The target is the cell filamentation protein Fic from Hyphomicrobiales: MSDERHSQADPVELIRDPEKKARREAENGVRQFNSALQIIRDHIPNHDGAFRLRQAAILKLHREALDGIHPLAGTYRNSRVFIGKSNHLPPSFLEVPDHVADVCDYVNRNWNEKNAVHLAAYVLWRLNWIHPFADGNGRTARIVSYVILNIKLNSLLPGAPTIPDQIAADKAPYYSALEKADEAWRFEKVDLSAMEAMLERMLAEQLLRATEEAAI

The starting design is a minibinder of 89 residues: SKLTAIELAKKILKNIKYKLKVPLKELDDMIAEAEKEYKETGSEDVKELVKELKQKRKDFKEFLENTKPLVKKVLKELKENEKEDKGNN

Here is the predicted structure of the unmutated complex.
Amino acid sequence: MSDERHSQADPVELIRDPEKKARREAENGVRQFNSALQIIRDHIPNHDGAFRLRQAAILKLHREALDGIHPLAGTYRNSRVFIGKSNHLPPSFLEVPDHVADVCDYVNRNWNEKNAVHLAAYVLWRLNWIHPFADGNGRTARIVSYVILNIKLNSLLPGAPTIPDQIAADKAPYYSALEKADEAWRFEKVDLSAMEAMLERMLAEQLLRATEEAAI
Amino acid sequence: SKLTAIELAKKILKNIKYKLKVPLKELDDMIAEAEKEYKETGSEDVKELVKELKQKRKDFKEFLENTKPLVKKVLKELKENEKEDKGNN
Repeated sequence: MSDERHSQADPVELIRDPEKKARREAENGVRQFNSALQIIRDHIPNHDGAFRLRQAAILKLHREALDGIHPLAGTYRNSRVFIGKSNHLPPSFLEVPDHVADVCDYVNRNWNEKNAVHLAAYVLWRLNWIHPFADGNGRTARIVSYVILNIKLNSLLPGAPTIPDQIAADKAPYYSALEKADEAWRFEKVDLSAMEAMLERMLAEQLLRATEEAAI
Repeated sequence: SKLTAIELAKKILKNIKYKLKVPLKELDDMIAEAEKEYKETGSEDVKELVKELKQKRKDFKEFLENTKPLVKKVLKELKENEKEDKGNN
């Protein structure tokens, strides 16, 4: 299996200088986080469960992360993608919109039946499994999951590092949790136990640090 | 060692109940001192300090009032998940 990319359509070369690209990625990360906070503020308190996860929100958050970095910022991939160090082969790009719609449907249909950590874990796993974008899949999956978590908990979560930052700082348990969920899905079973355990701990850590920092 | 998520959530509630009242009182004392200094000096720097301290007090009070019900909700979910994990199988 080759790790093939679009040769000329993989234009991470919009910014070829690695230092300049890293600076733009950091700037975009701030914009993406602020956009996520605004989505959360617009939907809390979540009166009558009116919030619905829509593809447009996912695409917007992706655009914030990749604007000026990748020509497909805010757009699903139009080619195959491979996930390094993973045995999982993402679905055909032709199927991506339907798969992302299924993620939205799952979250919306289960909004009142599943708790916040479950819905956040599901989104985090499924978006990585689908791998809907040419680049920025991890950042987008993490921030969309975080938006769902905040809205379902009906609060703008205080504290730092945030769950997305905690995952970015140590991805080993995160990758292990993705692999466990991918393996169960081969048998058409949803098994988020590892992802949920990780998110539960990170959520509690974020909130603990918020109270510790406030006391000092 | 490493605390479980439930133990962390309980620690947070204990911190809110017993340990975070002191900073609010300290801010009140600092505001009172700064207001007295402004009254005595008319200093614009001290006036700005009073404004900043009052905003900090407001933000801290809102933090406490929002965080306690949030942590209770999180603790409830954690206990629900623990029950499911320990389920009948």

All structures and binding effects described here are computed, and none has been measured.

The site centres on the target's C-terminal helix, where charged E200, R201 and E205 lie among nonpolar L203, A204, L207 and L208. Nearby are target residues N115 to V117 and the stretch from L153 to P158. The binder's first helix runs along the C-terminal helix, while its second also reaches these neighbouring segments. Each variant is compared with the best design so far, called the reference, which is initially the starting design.

The first substitution is L to K at position 78, in the binder's second helix, where leucine rests against target E200. The predicted interface is far worse than that of the reference, and the variant has no reliable binding pose. Although lysine could in principle pair with glutamate, the position probably needs a nonpolar side chain, since partly burying a charge is costly.

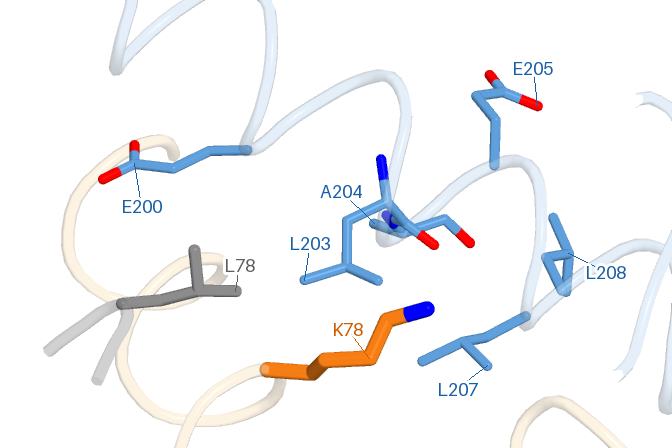
L to K at position 78, overlaid on the reference pose, with the old side chain gray, the new one orange and target residues, including E200, L203 and A204, blue. In every panel, a dashed line is a polar contact in that particular model; a bond that most other predictions lack is treated as absent in the text.

In the first helix, A to E at position 5 replaces a methyl group that touches target E200. For this binder, the substitution is predicted to hinder binding. No dependable pose emerges, but a larger, acidic side chain would plausibly both crowd and repel E200.

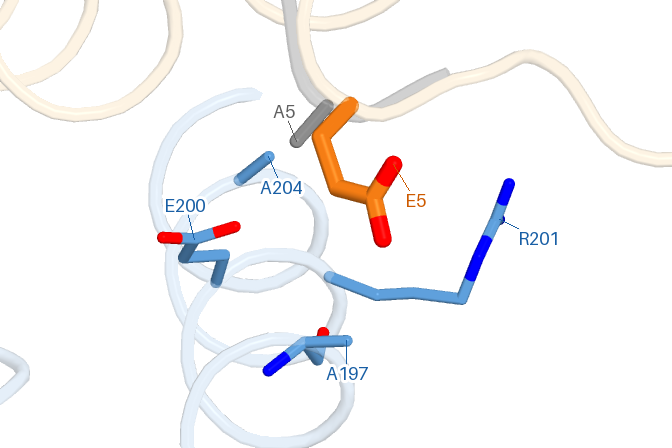
A to E at position 5, with target A197, E200, R201 and A204.

E to S at position 77 shortens a second-helix residue that lies against target N115 and A116 and hydrogen-bonds to the A116 backbone. In the model, this appears to leave the binder worse at binding the target. Its placement becomes uncertain, and serine may simply be too short to reach this segment.

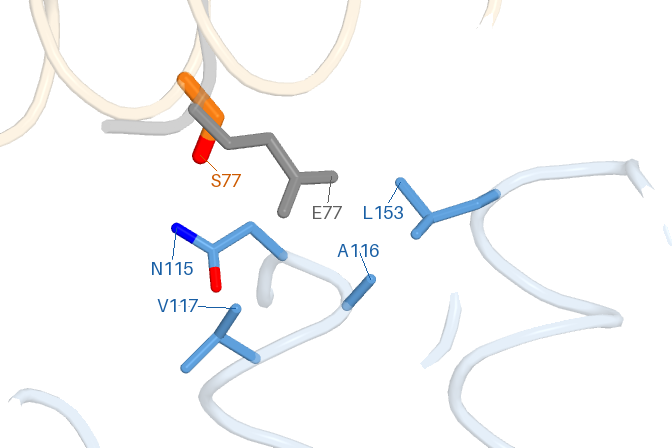
E to S at position 77, overlaid on the reference pose, with target N115, A116, V117 and L153.

E to H at position 77 puts a ring in place of the same glutamate beside target N115 and A116. The variant's computed affinity is lower than that of the reference. Its contacts cannot be assigned with confidence, though a rigid, polar ring may fit poorly where a flexible chain lay.

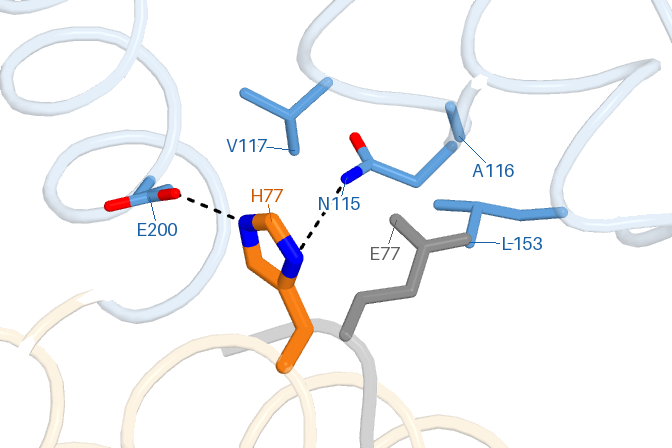
E to H at position 77, with target N115, A116, V117, L153 and E200.

L to Y at position 70 alters a second-helix leucine nestled among target L153, S155, L157, P158 and L207. The modelled interface is much poorer than the reference's, and no convincing pose is found. This largely nonpolar recess probably cannot accommodate tyrosine's longer ring and hydroxyl group.

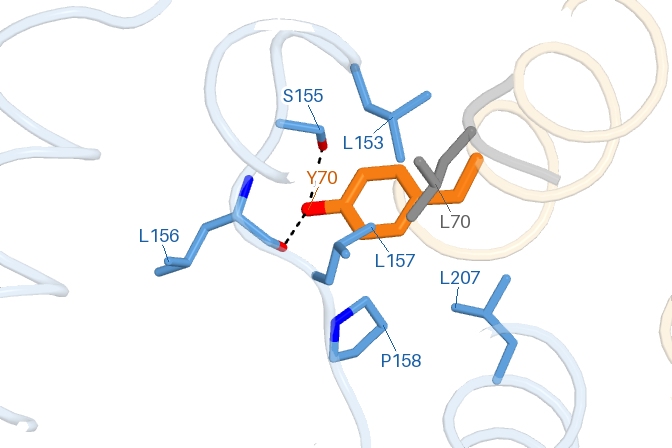
L to Y at position 70, with target residues including L153, L157, P158 and L207.

One turn along, K to Y at position 73 replaces a lysine that touches target L153 and hydrogen-bonds to the backbone of target K152. The substitution is expected to hinder binding. With no trustworthy pose, the loss of the lysine's contacts cannot be separated here from the added bulk of the ring.

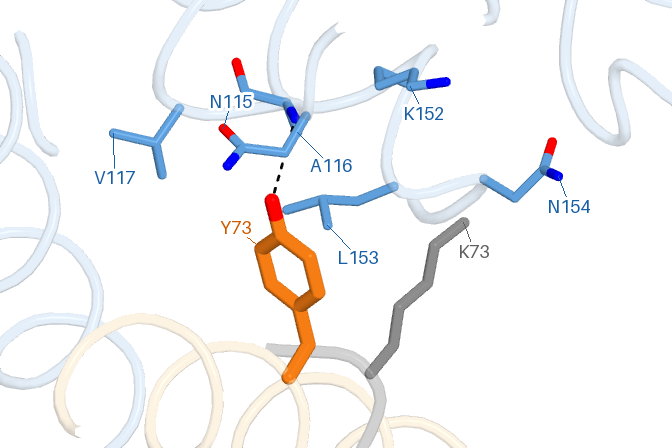
K to Y at position 73, with target residues including K152, L153 and N154.

D to R at position 85 reverses a charge near the end of the second helix, where aspartate has no lasting contact with the target. In the model, the binder appears far better at binding. R85 forms a salt bridge with target E200, while binder P23 loses contact with target A215. The likely explanation is that a long, positive side chain reaches an acidic patch that aspartate would tend to repel. This variant becomes the reference.

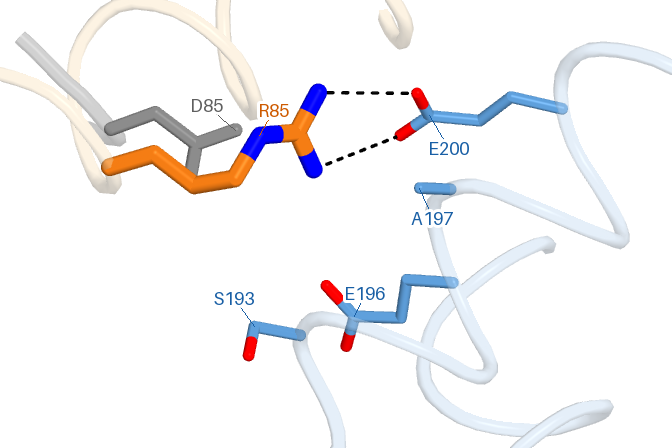
D to R at position 85, with target S193, E196, A197 and E200.

F to M at position 63 removes a second-helix ring that sits against target P158, A210, T211 and A214. Predicted affinity falls below that of the new reference. Methionine keeps only the contact with A214. Elsewhere, binder I12 and N15 gain contacts, while L20, F60 and K73 lose some. The broad ring seems to bridge the target's loop and helix end in a way that a slender chain cannot.

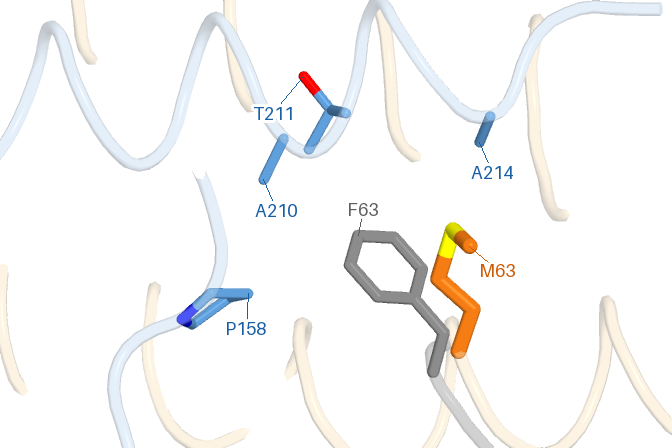
F to M at position 63, with target P158, A210, T211 and A214.

L to Y at position 70 is next made with R85 present, in a reference whose leucine touches target L153, S155 and L157. The computed interface is far worse, again without a reliable pose. The distant salt bridge evidently does not make up for what is probably a poor fit.

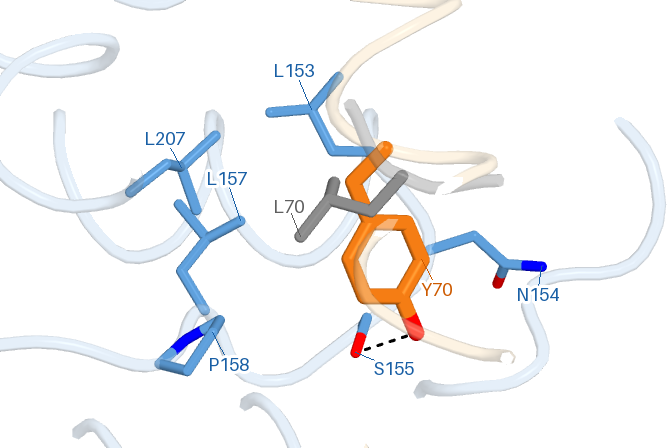
L to Y at position 70 in the R85 background, with target residues including L153, S155 and L157.

E to M at position 77 replaces a glutamate that now touches target N115 and A116 and hydrogen-bonds to the backbones of A116 and V117. This substitution is predicted to help binding. Methionine gives up the hydrogen bonds but lies against N115, A116 and also V117, and the hydrogen bond from binder K73 shifts from the backbone of target K152 to that of L153. Taken with serine and histidine, this suggests that a long, flexible chain able to cover the surface matters more than polar bonding. M77 joins R85 in the reference.

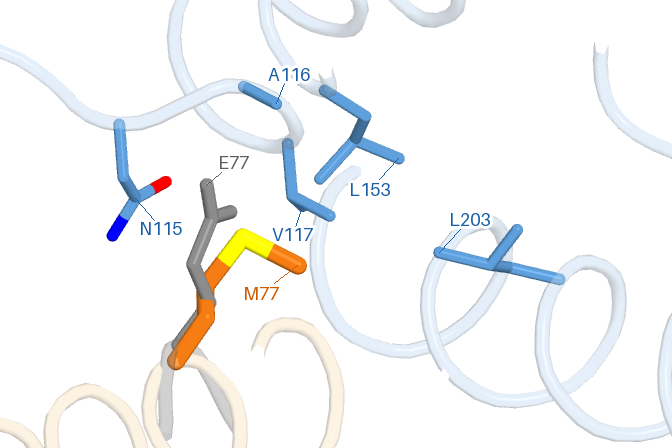
E to M at position 77, with target N115, A116, V117, L153 and L203.

K to L at position 56 changes a second-helix lysine that only grazes target I216. In the model, this appears to leave the binder worse at binding. Leucine finds no steady partner on the target, although binder I12 gains a contact with target T211. These contacts do not explain the decline.

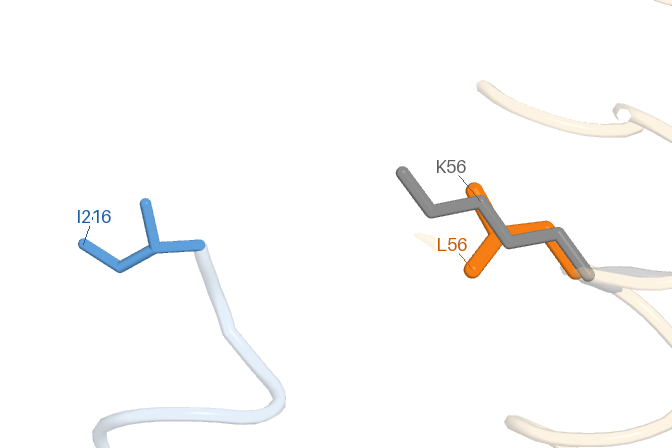
K to L at position 56, with target I216.

S to Y at position 1 enlarges the binder's N-terminal residue, which has no persistent contact with the target. Predicted affinity is about the same as the reference's. Tyrosine also stays clear of the target, presumably too far away to matter, and the substitution is not kept.

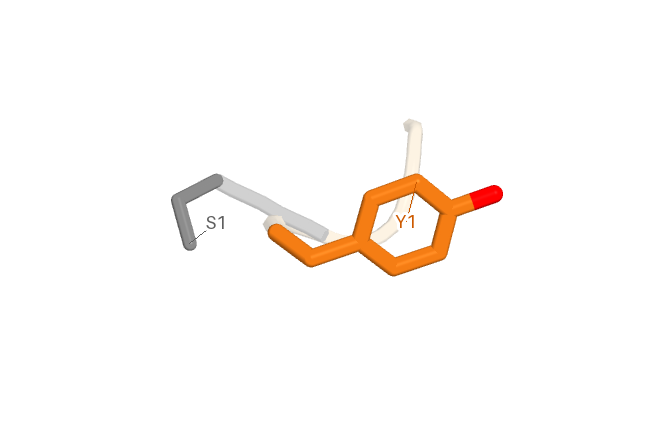
S to Y at position 1, with the reference binder overlaid on the new pose and no target residue near enough to draw.

L to F at position 78 puts an aromatic ring in place of the leucine beside target E200. The modelled interface is better than that of the reference. Phenylalanine retains E200 and also reaches target L203 and A204. In the binder's first helix, I12 gains contact with target T211 and K19 hydrogen-bonds to the backbones of T211 and E212, while L20 loses its contacts with T211 and A215. The ring probably fills nonpolar space that leucine leaves open. F78 is carried forward with M77 and R85.

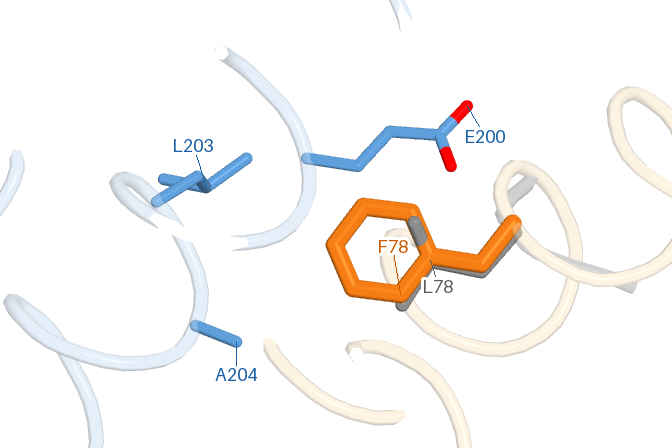
L to F at position 78, with target E200, L203 and A204.

F to W at position 78 enlarges the ring that meets target E200, L203 and A204. The substitution is predicted to hinder binding severely. Tryptophan touches the same residues, but binder V74, M77 and R85 lose their contacts with target L203, A116 and S193, respectively. The indole probably exceeds the available space and props the helix away from the target.

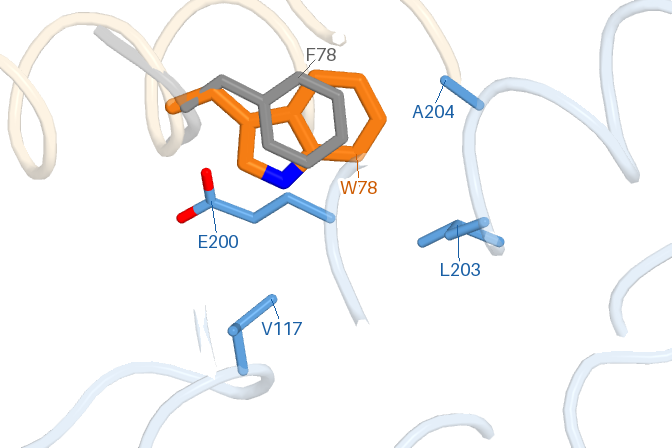
F to W at position 78, with target V117, E200, L203 and A204.

K to D at position 73 reverses the charge of the lysine that hydrogen-bonds to the backbone of target L153. In the model, the binder appears no better or worse at binding. Aspartate makes no stable target contact, while binder K56 settles against target I216. The lysine's hydrogen bond seems dispensable here, so the earlier result with tyrosine may reflect bulk, although the backgrounds differ. The reference keeps K73.

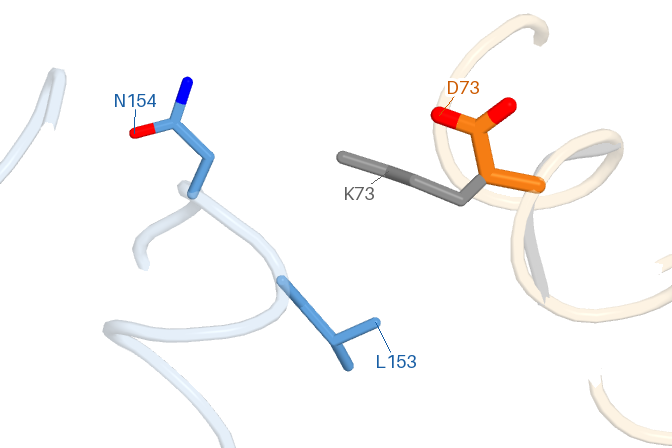
K to D at position 73, with target L153 and N154.

The best design overall carries M77, F78 and R85, has a confidently modelled interface, and is predicted to bind far better than the starting design: SKLTAIELAKKILKNIKYKLKVPLKELDDMIAEAEKEYKETGSEDVKELVKELKQKRKDFKEFLENTKPLVKKVLKMFKENEKERKGNN

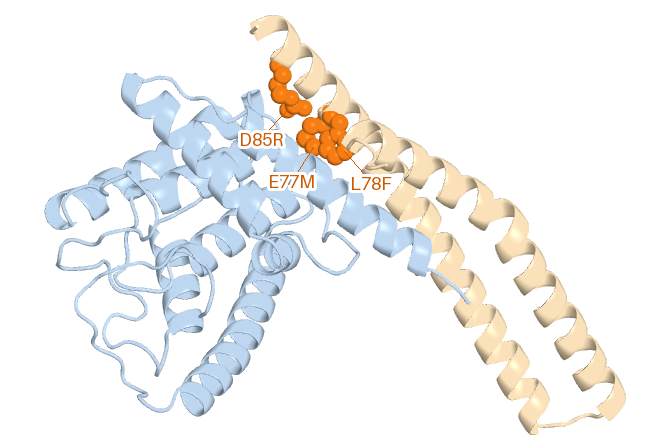
The final complex, with the target pale blue, the binder pale orange and the side chains that differ from the start as orange spheres.

Against this target, the predictions favor closely fitted nonpolar side chains along the binder's second helix, with a positive charge near its end. Position 63 prefers a broad ring against target P158 and A210 to A214, and position 70 a leucine beside target S155 and L157. Position 77 suits a long, flexible methionine over target N115 to V117, and position 78 a phenylalanine against target L203 and A204. Arginine at position 85, paired with target E200, gives the largest predicted gain. On the first helix, L8 and I12 cover the target's C-terminal helix, though no variant tests them.

The predictions disfavor glutamate at position 5, tyrosine at 70 or 73, serine or histidine at 77, lysine or tryptophan at 78, methionine at 63 and, for unclear reasons, leucine at 56. Position 1 tolerates tyrosine and position 73 aspartate, with no expected benefit. Added bulk appears useful only where it reaches more of the target without displacing neighbouring contacts.